Client: How does a binder cover exposed aromatic and aliphatic side chains while satisfying the charges and backbone groups around them? That is the problem at this site on a Peptidase C1A papain C-terminal domain-containing protein from Euteleostomi.

The target is: VAITFCLPNGTCHYNPATRAATCSKFVELPYADEAALKDAVANIGPVSVAIDAKQPSFFLYRSGVYDDPRCTGDTNHAVLAIGYGTLDGKDFWLVKNSWGEYFGDKGYIRMSRNKGNHCGIASYGSYPQI

The starting nanobody is: QVQLQESGGGLVQAGGSLRLSCAASGSTLSNYYVGWYRQAPGKEREQVAGITSDGLTAYADSVKGRFTISRDNDTVYLQMNSLKPEDTAVYYCAAIRESGGYLWNSRIYWGQGTQVTVSS

Here is the predicted structure of the unmutated complex.
């Protein structure tokens, strides 16, 4: 029996191989804390995050650091924060999207980091705990 | 499952116009973000325009002012004016469901593509 876990923010995770006698637990990061998200990405690994991905500019991203002032904290899409860095003086999160290789930079987008929780990326971070 | 079908491609002289259409079989596109992508031989596929379910649009710089994306409930259109030889490509529509305004666990659906050829 597959078990689905849904976080309070509406993010749902499931493992089709999970049986009723086995469970996955998740650690929720502090709300909107980009420092905590950085620590988790550095020390744990990929972190499931929620973002506002409905700005049309998000869909058209190709390169550079994505920073659209219209992006909001009204998150609507789950992605993976897998790294971070700095490009041309702009801090970013390296984000893996679920839309295949033709989205963004070969399936990735660099999203602004340390700029007021841009697109809500640090609002609802979580990772599985074994 | 959503299957997308593009139409409206063809051969046109530089400076001319074409209108592409994207429709879904077995569903409407009213709750979908729809993007138009193109891929020229030997080049990477790139998005040129997109439209949200509630009508917000964006365009790549290379087509801004020449292409217009629009929609009705069932169909998404790409009006392509002032066409140039460099616009020659296979054009694909792609759709992402916006369930209740959310994209959670969304996947992208691709059409089969329609050829646009712009002769000089």
């Amino acid at each position: 029996v597959a078990i689905t876990f849904c976080l309070p923010n509406g993010t749902c995770h499931y493992n089709p191989a999970t049986r009723a006698a086995t469970c996955s637990k998740f650690v929720e990061l502090p709300y909107a804390d980009e420092a905590a998200l950085k620590d988790a990405v550095a020390n744990i690994g990929p972190v499931s995050v929620a973002i506002d991905a409905k700005q049309p500019s998000f869909f058209l991203y190709r390169s550079g650091v994505y920073d659209d002032p219209r992006c909001t904290g009204d998150t609507n899409h789950a992605v993976l924060a897998i790294g971070y860095g700095t490009l041309d003086g702009k801090d970013f999160w390296l984000v893996k999207n679920s839309w295949g290789e033709y989205f963004g930079d070969k399936g990735y987008i660099r999203m602004s980091r340390n700029k007021g929780n841009h697109c809500g990326i640090a609002s609802y971070g979580s990772y599985p705990q074994i | 499952q959503v299957q997308l079908q593009e139409s409206g491609g063809g051969l046109v002289q530089a400076g001319g116009s074409l209108r592409l259409s994207c429709a879904a079989s077995g569903s409407t596109l009213s709750n979908y973000y729809v993007g138009w992508y193109r891929q020229a031989p030997g080049k990477e596929r790139e998005q040129v325009a997109g439209i949200t379910s509630d009508g917000l649009t964006a365009y790549a710089d290379s087509v801004k002012g020449r292409f217009t994306i629009s929609r009705d409930n069932d169909t998404v259109y790409l009006q392509m004016n002032s066409l140039k030889p460099e616009d020659t490509a296979v054009y694909y529509c792609a759709a992402i469901r916006e369930s209740g305004g959310y994209l959670w666990n969304s996947r992208i659906y691709w059409g089969q593509g329609t050829q646009v050829t712009v002769s000089s």

Consultant: It begins with CDR3 against target Asn76, His77 and Trp99, CDR1 and CDR2 over target Pro56, Phe59 and Leu60, and framework glutamates paired with target Arg62 and Lys106. Numbering is sequential along each chain. The structures are modelled, so every effect on binding is a prediction.

Client: What does Y33M/L103F/N105G do?

Consultant: It is predicted to improve binding and becomes the baseline. In CDR1, Met33 keeps target Phe59 and also reaches Trp99, perhaps through its flexibility. Binder Phe103 retains leucine's contacts, and position 105 still has no steady partner. Binder Tyr37 gains target Phe59, while binder Trp104 loses its backbone hydrogen bond to target Asn76. No single change can be credited.

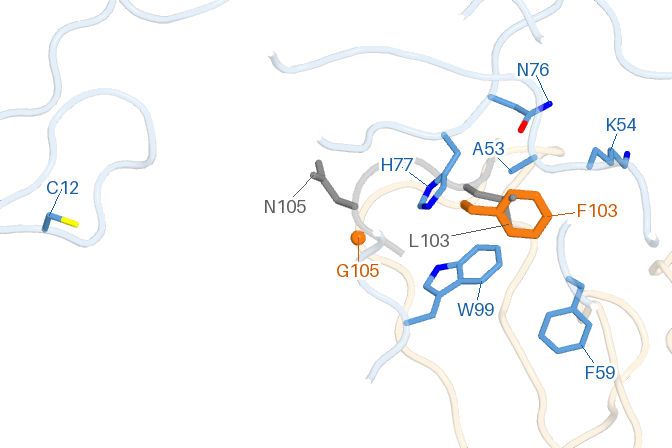
L103F and N105G near target Lys54, His77 and Trp99, with old side chains gray, new ones orange and target residues blue. Each close-up shows one of several predicted models, with close polar atoms joined by dashes; only those that persist from model to model count as bonds in the text.

Client: And Y59F/G101Y/F103Y?

Consultant: That ranks far lower, with no reliable pose. Binder Phe103 normally sits against target Ala53, Lys54, His77 and Trp99. A hydroxyl there, or a ring replacing binder Gly101, may fit poorly.

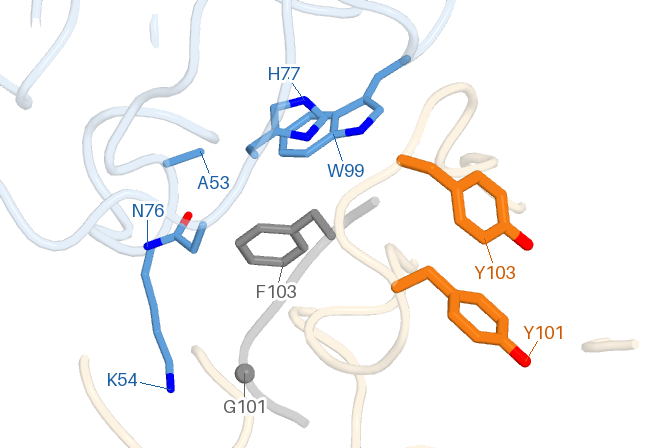
F103Y and G101Y laid onto the earlier pose, near target Lys54, Asn76 and Trp99.

Client: What about Y59F alone?

Consultant: It is predicted to be neutral and is not kept. Either ring at this CDR2 position only grazes target Leu60, which suggests the previous loss comes from CDR3.

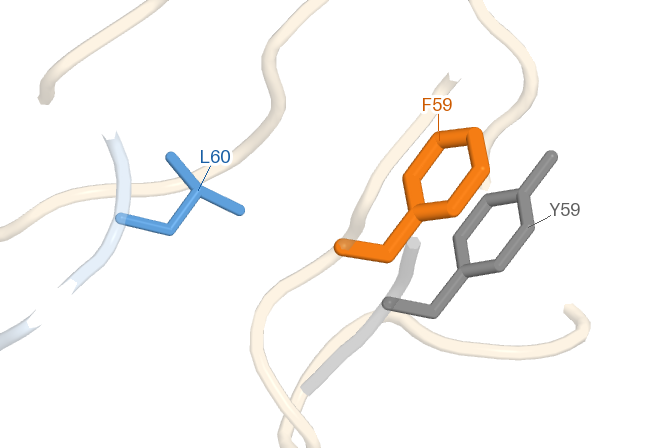
Y59F beside target Leu60.

Client: How does G35P/G101Y/F103M fare?

Consultant: The modelled interface deteriorates sharply, leaving no dependable contacts to read. Proline may distort the binder's backbone near target Phe59, and methionine removes a ring beside target Trp99. G101Y again accompanies a loss but is not isolated.

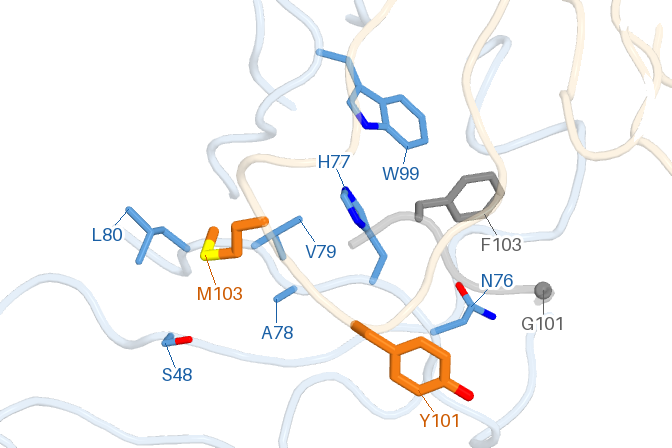
F103M and G101Y laid onto the earlier pose, near target Asn76, His77 and Trp99.

Client: What happens with Y102S?

Consultant: It ranks about the same, so the baseline stays. Serine rests against target Asn76 as tyrosine does, suggesting that this CDR3 tyrosine's ring adds little.

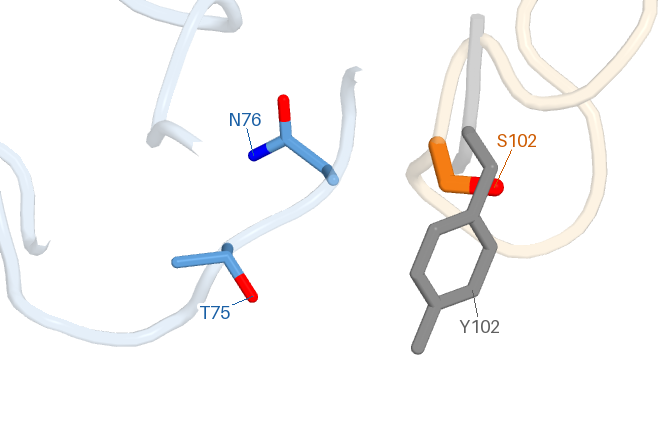
Y102S beside target Thr75 and Asn76.

Client: And G50K/L56W/T57I in CDR2?

Consultant: This variant is predicted to impair binding severely and cannot be placed confidently. All three original residues lie by target Pro56, in a helix, where lysine or tryptophan may lack room.

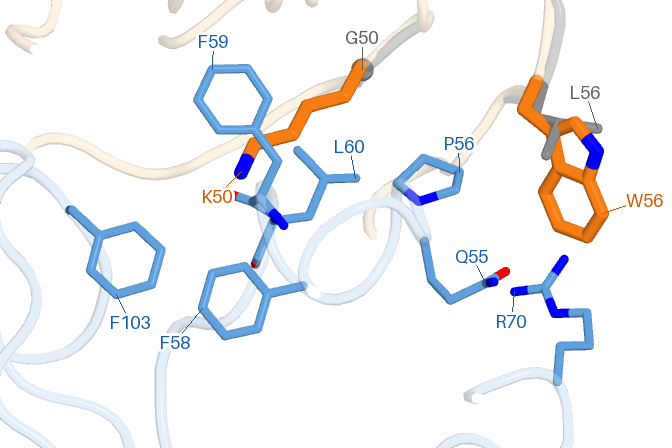
L56W and G50K laid onto the earlier pose, near target Pro56, Phe59 and Leu60.

Client: What of G35S/T57I/Y59F/I96T?

Consultant: It ranks far lower, and its pose is uncertain. Binder Ile96 in CDR3 normally contacts target Phe59 and Trp99. A smaller, polar threonine may suit those rings poorly, though the other changes could contribute.

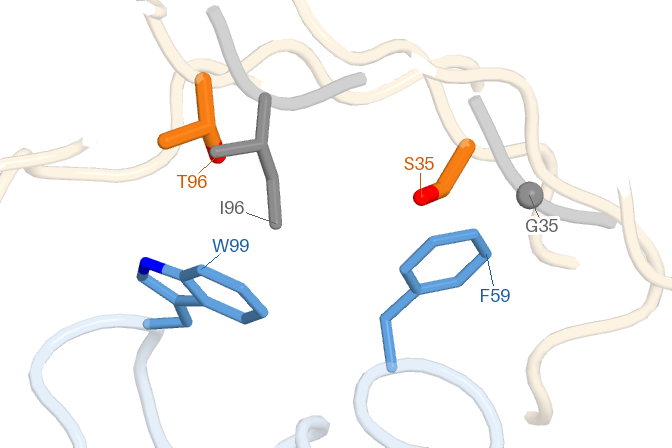
I96T and G35S near target Phe59 and Trp99.

Client: What does T52F do?

Consultant: The modelled interaction gets much stronger, and this becomes the baseline. In CDR2, threonine touches target Pro56, whereas phenylalanine lies against target Lys54 and Gln55, plausibly covering their methylene groups. Binder Asp54 gains a salt bridge to target Lys54, and binder Gln47 trades target Leu60 for packing and a hydrogen bond to the backbone of target Phe59. Binder Ile96 loses its contact with that phenylalanine.

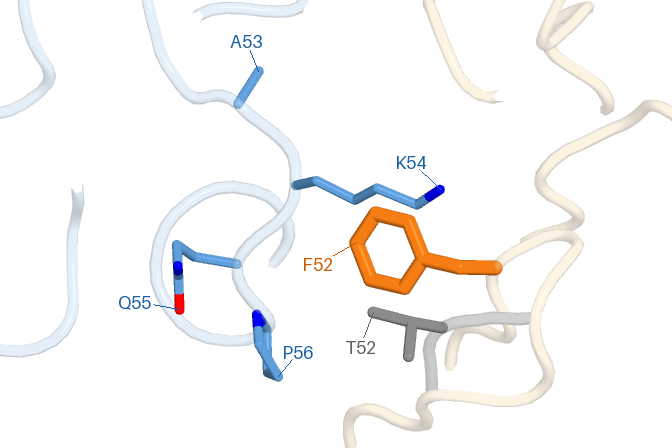
T52F beside target Lys54, Gln55 and Pro56.

Client: And Y59F on this baseline?

Consultant: The ranking is essentially unchanged, and it is not adopted. Contact with target Leu60 stays marginal, although binder Tyr37 picks up target Tyr102.

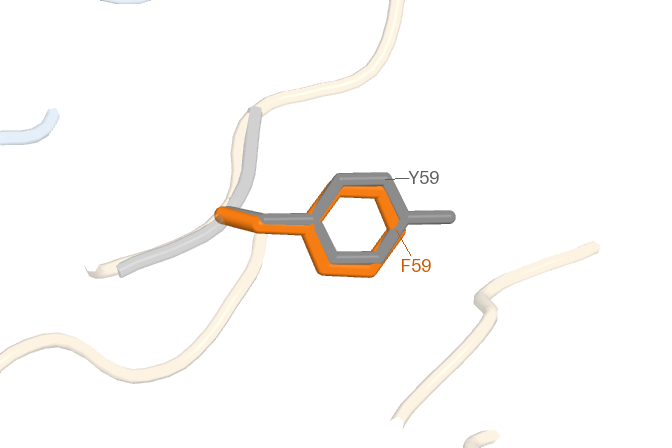
Y59F, with no target residue close enough to draw.

Client: How about M33I/G35R/F52S/I96V?

Consultant: It is predicted to be strongly deleterious, with no trustworthy pose. Serine removes the ring against target Lys54 and Gln55, and arginine may crowd target Phe59. The other changes reshape two side chains touching target Trp99.

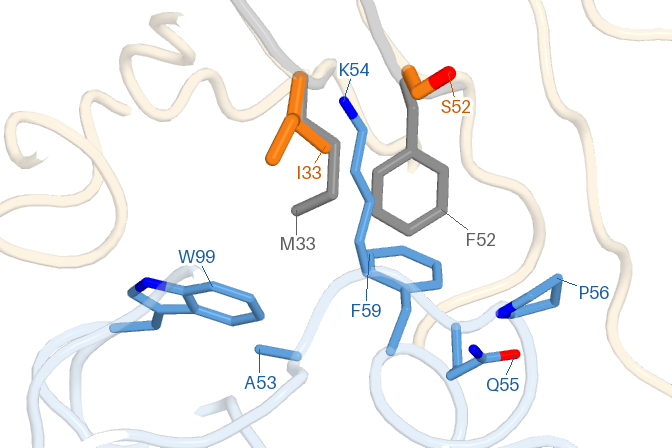
F52S and M33I laid onto the earlier pose, near target Lys54, Phe59 and Trp99.

Client: And M33L/L56G/T57L/R107M?

Consultant: Together they are predicted to be neutral, so none is kept. Binder Leu33 contacts target Phe59 and Trp99 as methionine does. Binder Gly56 gives up target Pro56, but binder Phe52 now reaches it, possibly compensating. Binder positions 57 and 107 remain peripheral.

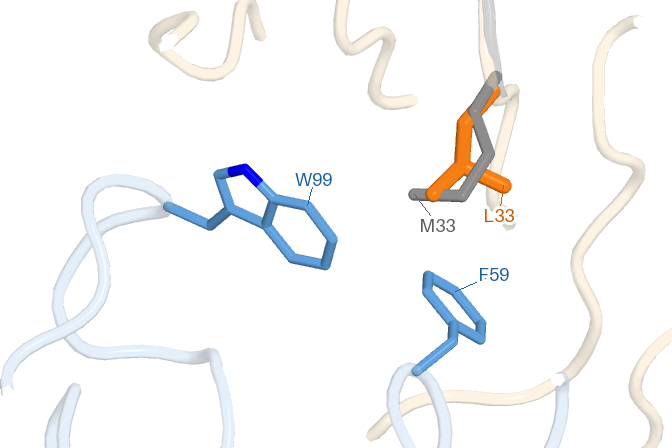
M33L near target Phe59 and Trp99, with the old binder laid onto the new pose.

Client: What comes of Y59F/E98T/Y102W/I108V?

Consultant: The modelled interface improves, and all four changes enter the baseline. Binder Trp102 spreads across target Ala50, Thr75, Asn76 and His77, where tyrosine meets only Asn76, and binder Val108 keeps target Trp99. Binder Glu98's salt bridge to target Lys54 disappears, as do binder Trp104's contacts with target Asn76 and His77. The broader indole may outweigh those losses.

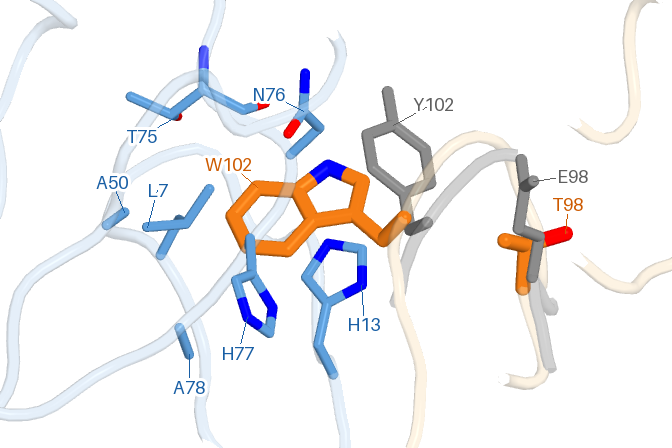
Y102W and E98T with target Ala50, Asn76 and His77, the old binder laid onto the new pose.

Client: And T57H/A58W/W102S/S106F?

Consultant: This ranks far lower and has no reliable placement. Besides removing that indole, it puts tryptophan where binder Ala58 fits against target Pro56 and Leu60, which may overfill the space.

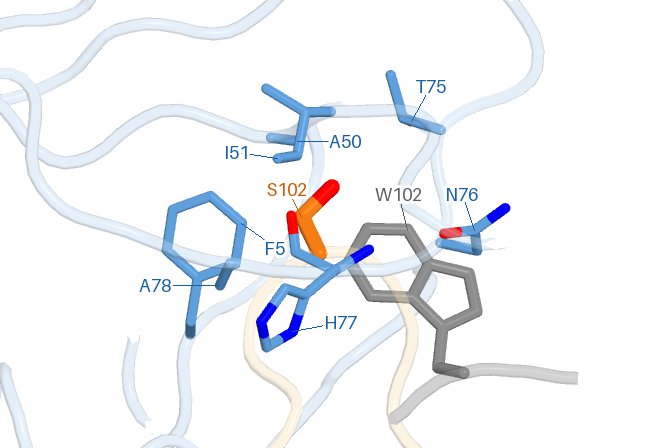
W102S laid onto the earlier pose, near target Ala50, Asn76 and His77.

Client: What about W104Y?

Consultant: Predicted binding holds steady, and the baseline stays. Neither ring at this CDR3 position has a persistent target contact.

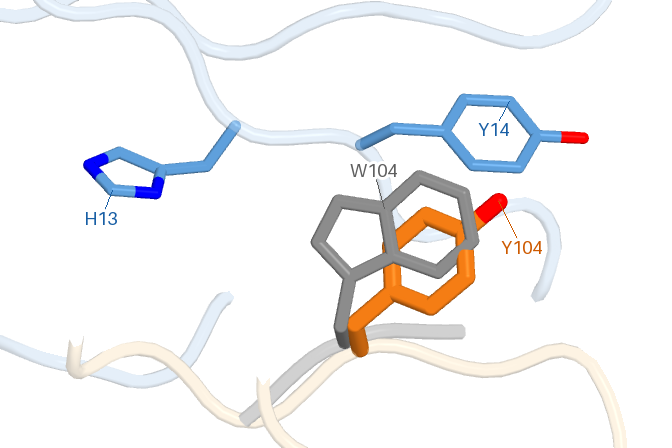
W104Y with target His13 and Tyr14.

Client: And W102S by itself?

Consultant: The modelled interaction gets weaker, so tryptophan stays. Serine merely brushes target Ala78. Binder Phe103 shifts toward target Val79, Leu80 and Lys96, losing target Ala53, Lys54 and the backbone hydrogen bond with Asn76. Since serine can replace tyrosine here in an earlier baseline, tryptophan seems to offer something extra, perhaps holding the loop in place.

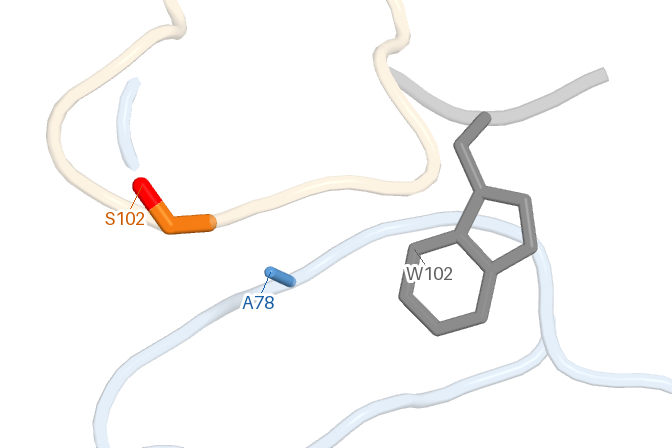
W102S near target Ala78, with the old binder laid onto the new pose.

Client: How does F52Y/A58Y/I96F/G101H compare?

Consultant: It is predicted to impair binding greatly, and no convincing pose emerges. Every change enlarges a residue at or near the interface, so crowding around target Pro56 or Trp99 is plausible but unproven.

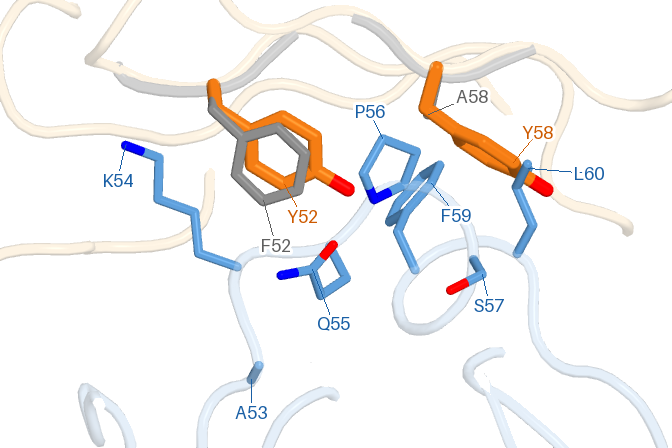
F52Y and A58Y laid onto the earlier pose, near target Lys54, Pro56 and Leu60.

Client: And F52L/W102F/F103L?

Consultant: It ranks far lower, with its placement unresolved. All three side chains stay hydrophobic but shrink, suggesting that size and shape matter around target Lys54 and His77.

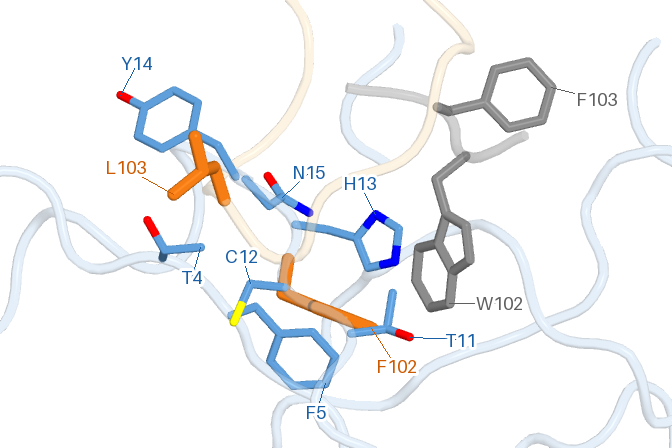
W102F and F103L laid onto the earlier pose, with target Phe5, His13 and Tyr14.

Client: What does F52Y/F103Y/G105E do?

Consultant: The modelled interface deteriorates badly. Binder Tyr52 keeps target Lys54 and hydrogen-bonds to the backbone of target Ala53. Binder Tyr103, however, loses phenylalanine's packing and backbone hydrogen bond, only skimming target Ala78 and Ser98. Binder Glu105 stays marginal, and binder Glu44's salt bridge to target Lys106 breaks. The hydroxyl at binder position 103 is a likely cause, though never isolated.

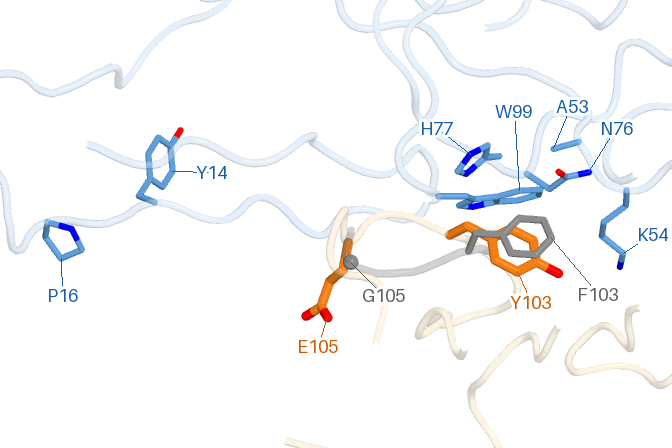
F103Y and G105E with target Lys54, Asn76, His77 and Trp99.

Client: Which design is best overall?

Consultant: The one carrying Y33M/T52F/Y59F/E98T/Y102W/L103F/N105G/I108V, which ranks far higher than the start and has a confidently predicted interface.

Its sequence is: QVQLQESGGGLVQAGGSLRLSCAASGSTLSNYMVGWYRQAPGKEREQVAGIFSDGLTAFADSVKGRFTISRDNDTVYLQMNSLKPEDTAVYYCAAIRTSGGWFWGSRVYWGQGTQVTVSS

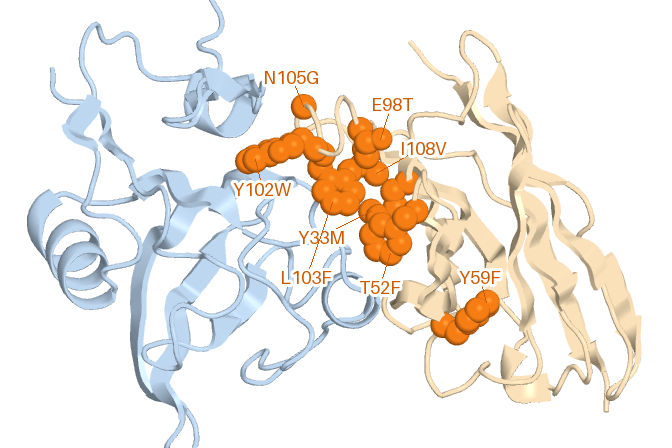
The final complex, with the target pale blue, the binder pale orange and side chains that differ from the start as orange spheres.

Client: So what does this target want from a binder?

Consultant: The predictions favor three aromatic binder residues: Phe52 against target Lys54 and Gln55, Trp102 across target Ala50 and Thr75 to His77, and Phe103 beside target Trp99, its backbone hydrogen-bonded to target Asn76. Single changes support the first two, while the third rests on combined variants.

They also favor aliphatic side chains against target Phe59 or Trp99: methionine or leucine at binder position 33, isoleucine at 96, and valine or isoleucine at 108. Binder Glu44, Glu46 and Asp54 pair with target Lys106, Arg62 and Lys54, while framework Tyr37, Arg45 and Trp110 cover target Tyr102.

They disfavor shrinking the three aromatics, tyrosine at binder position 103, and larger residues at binder Gly35, Gly50, Ala58 and Gly101. Apart from W102S, those cautions come from variants with several changes, so each is tentative.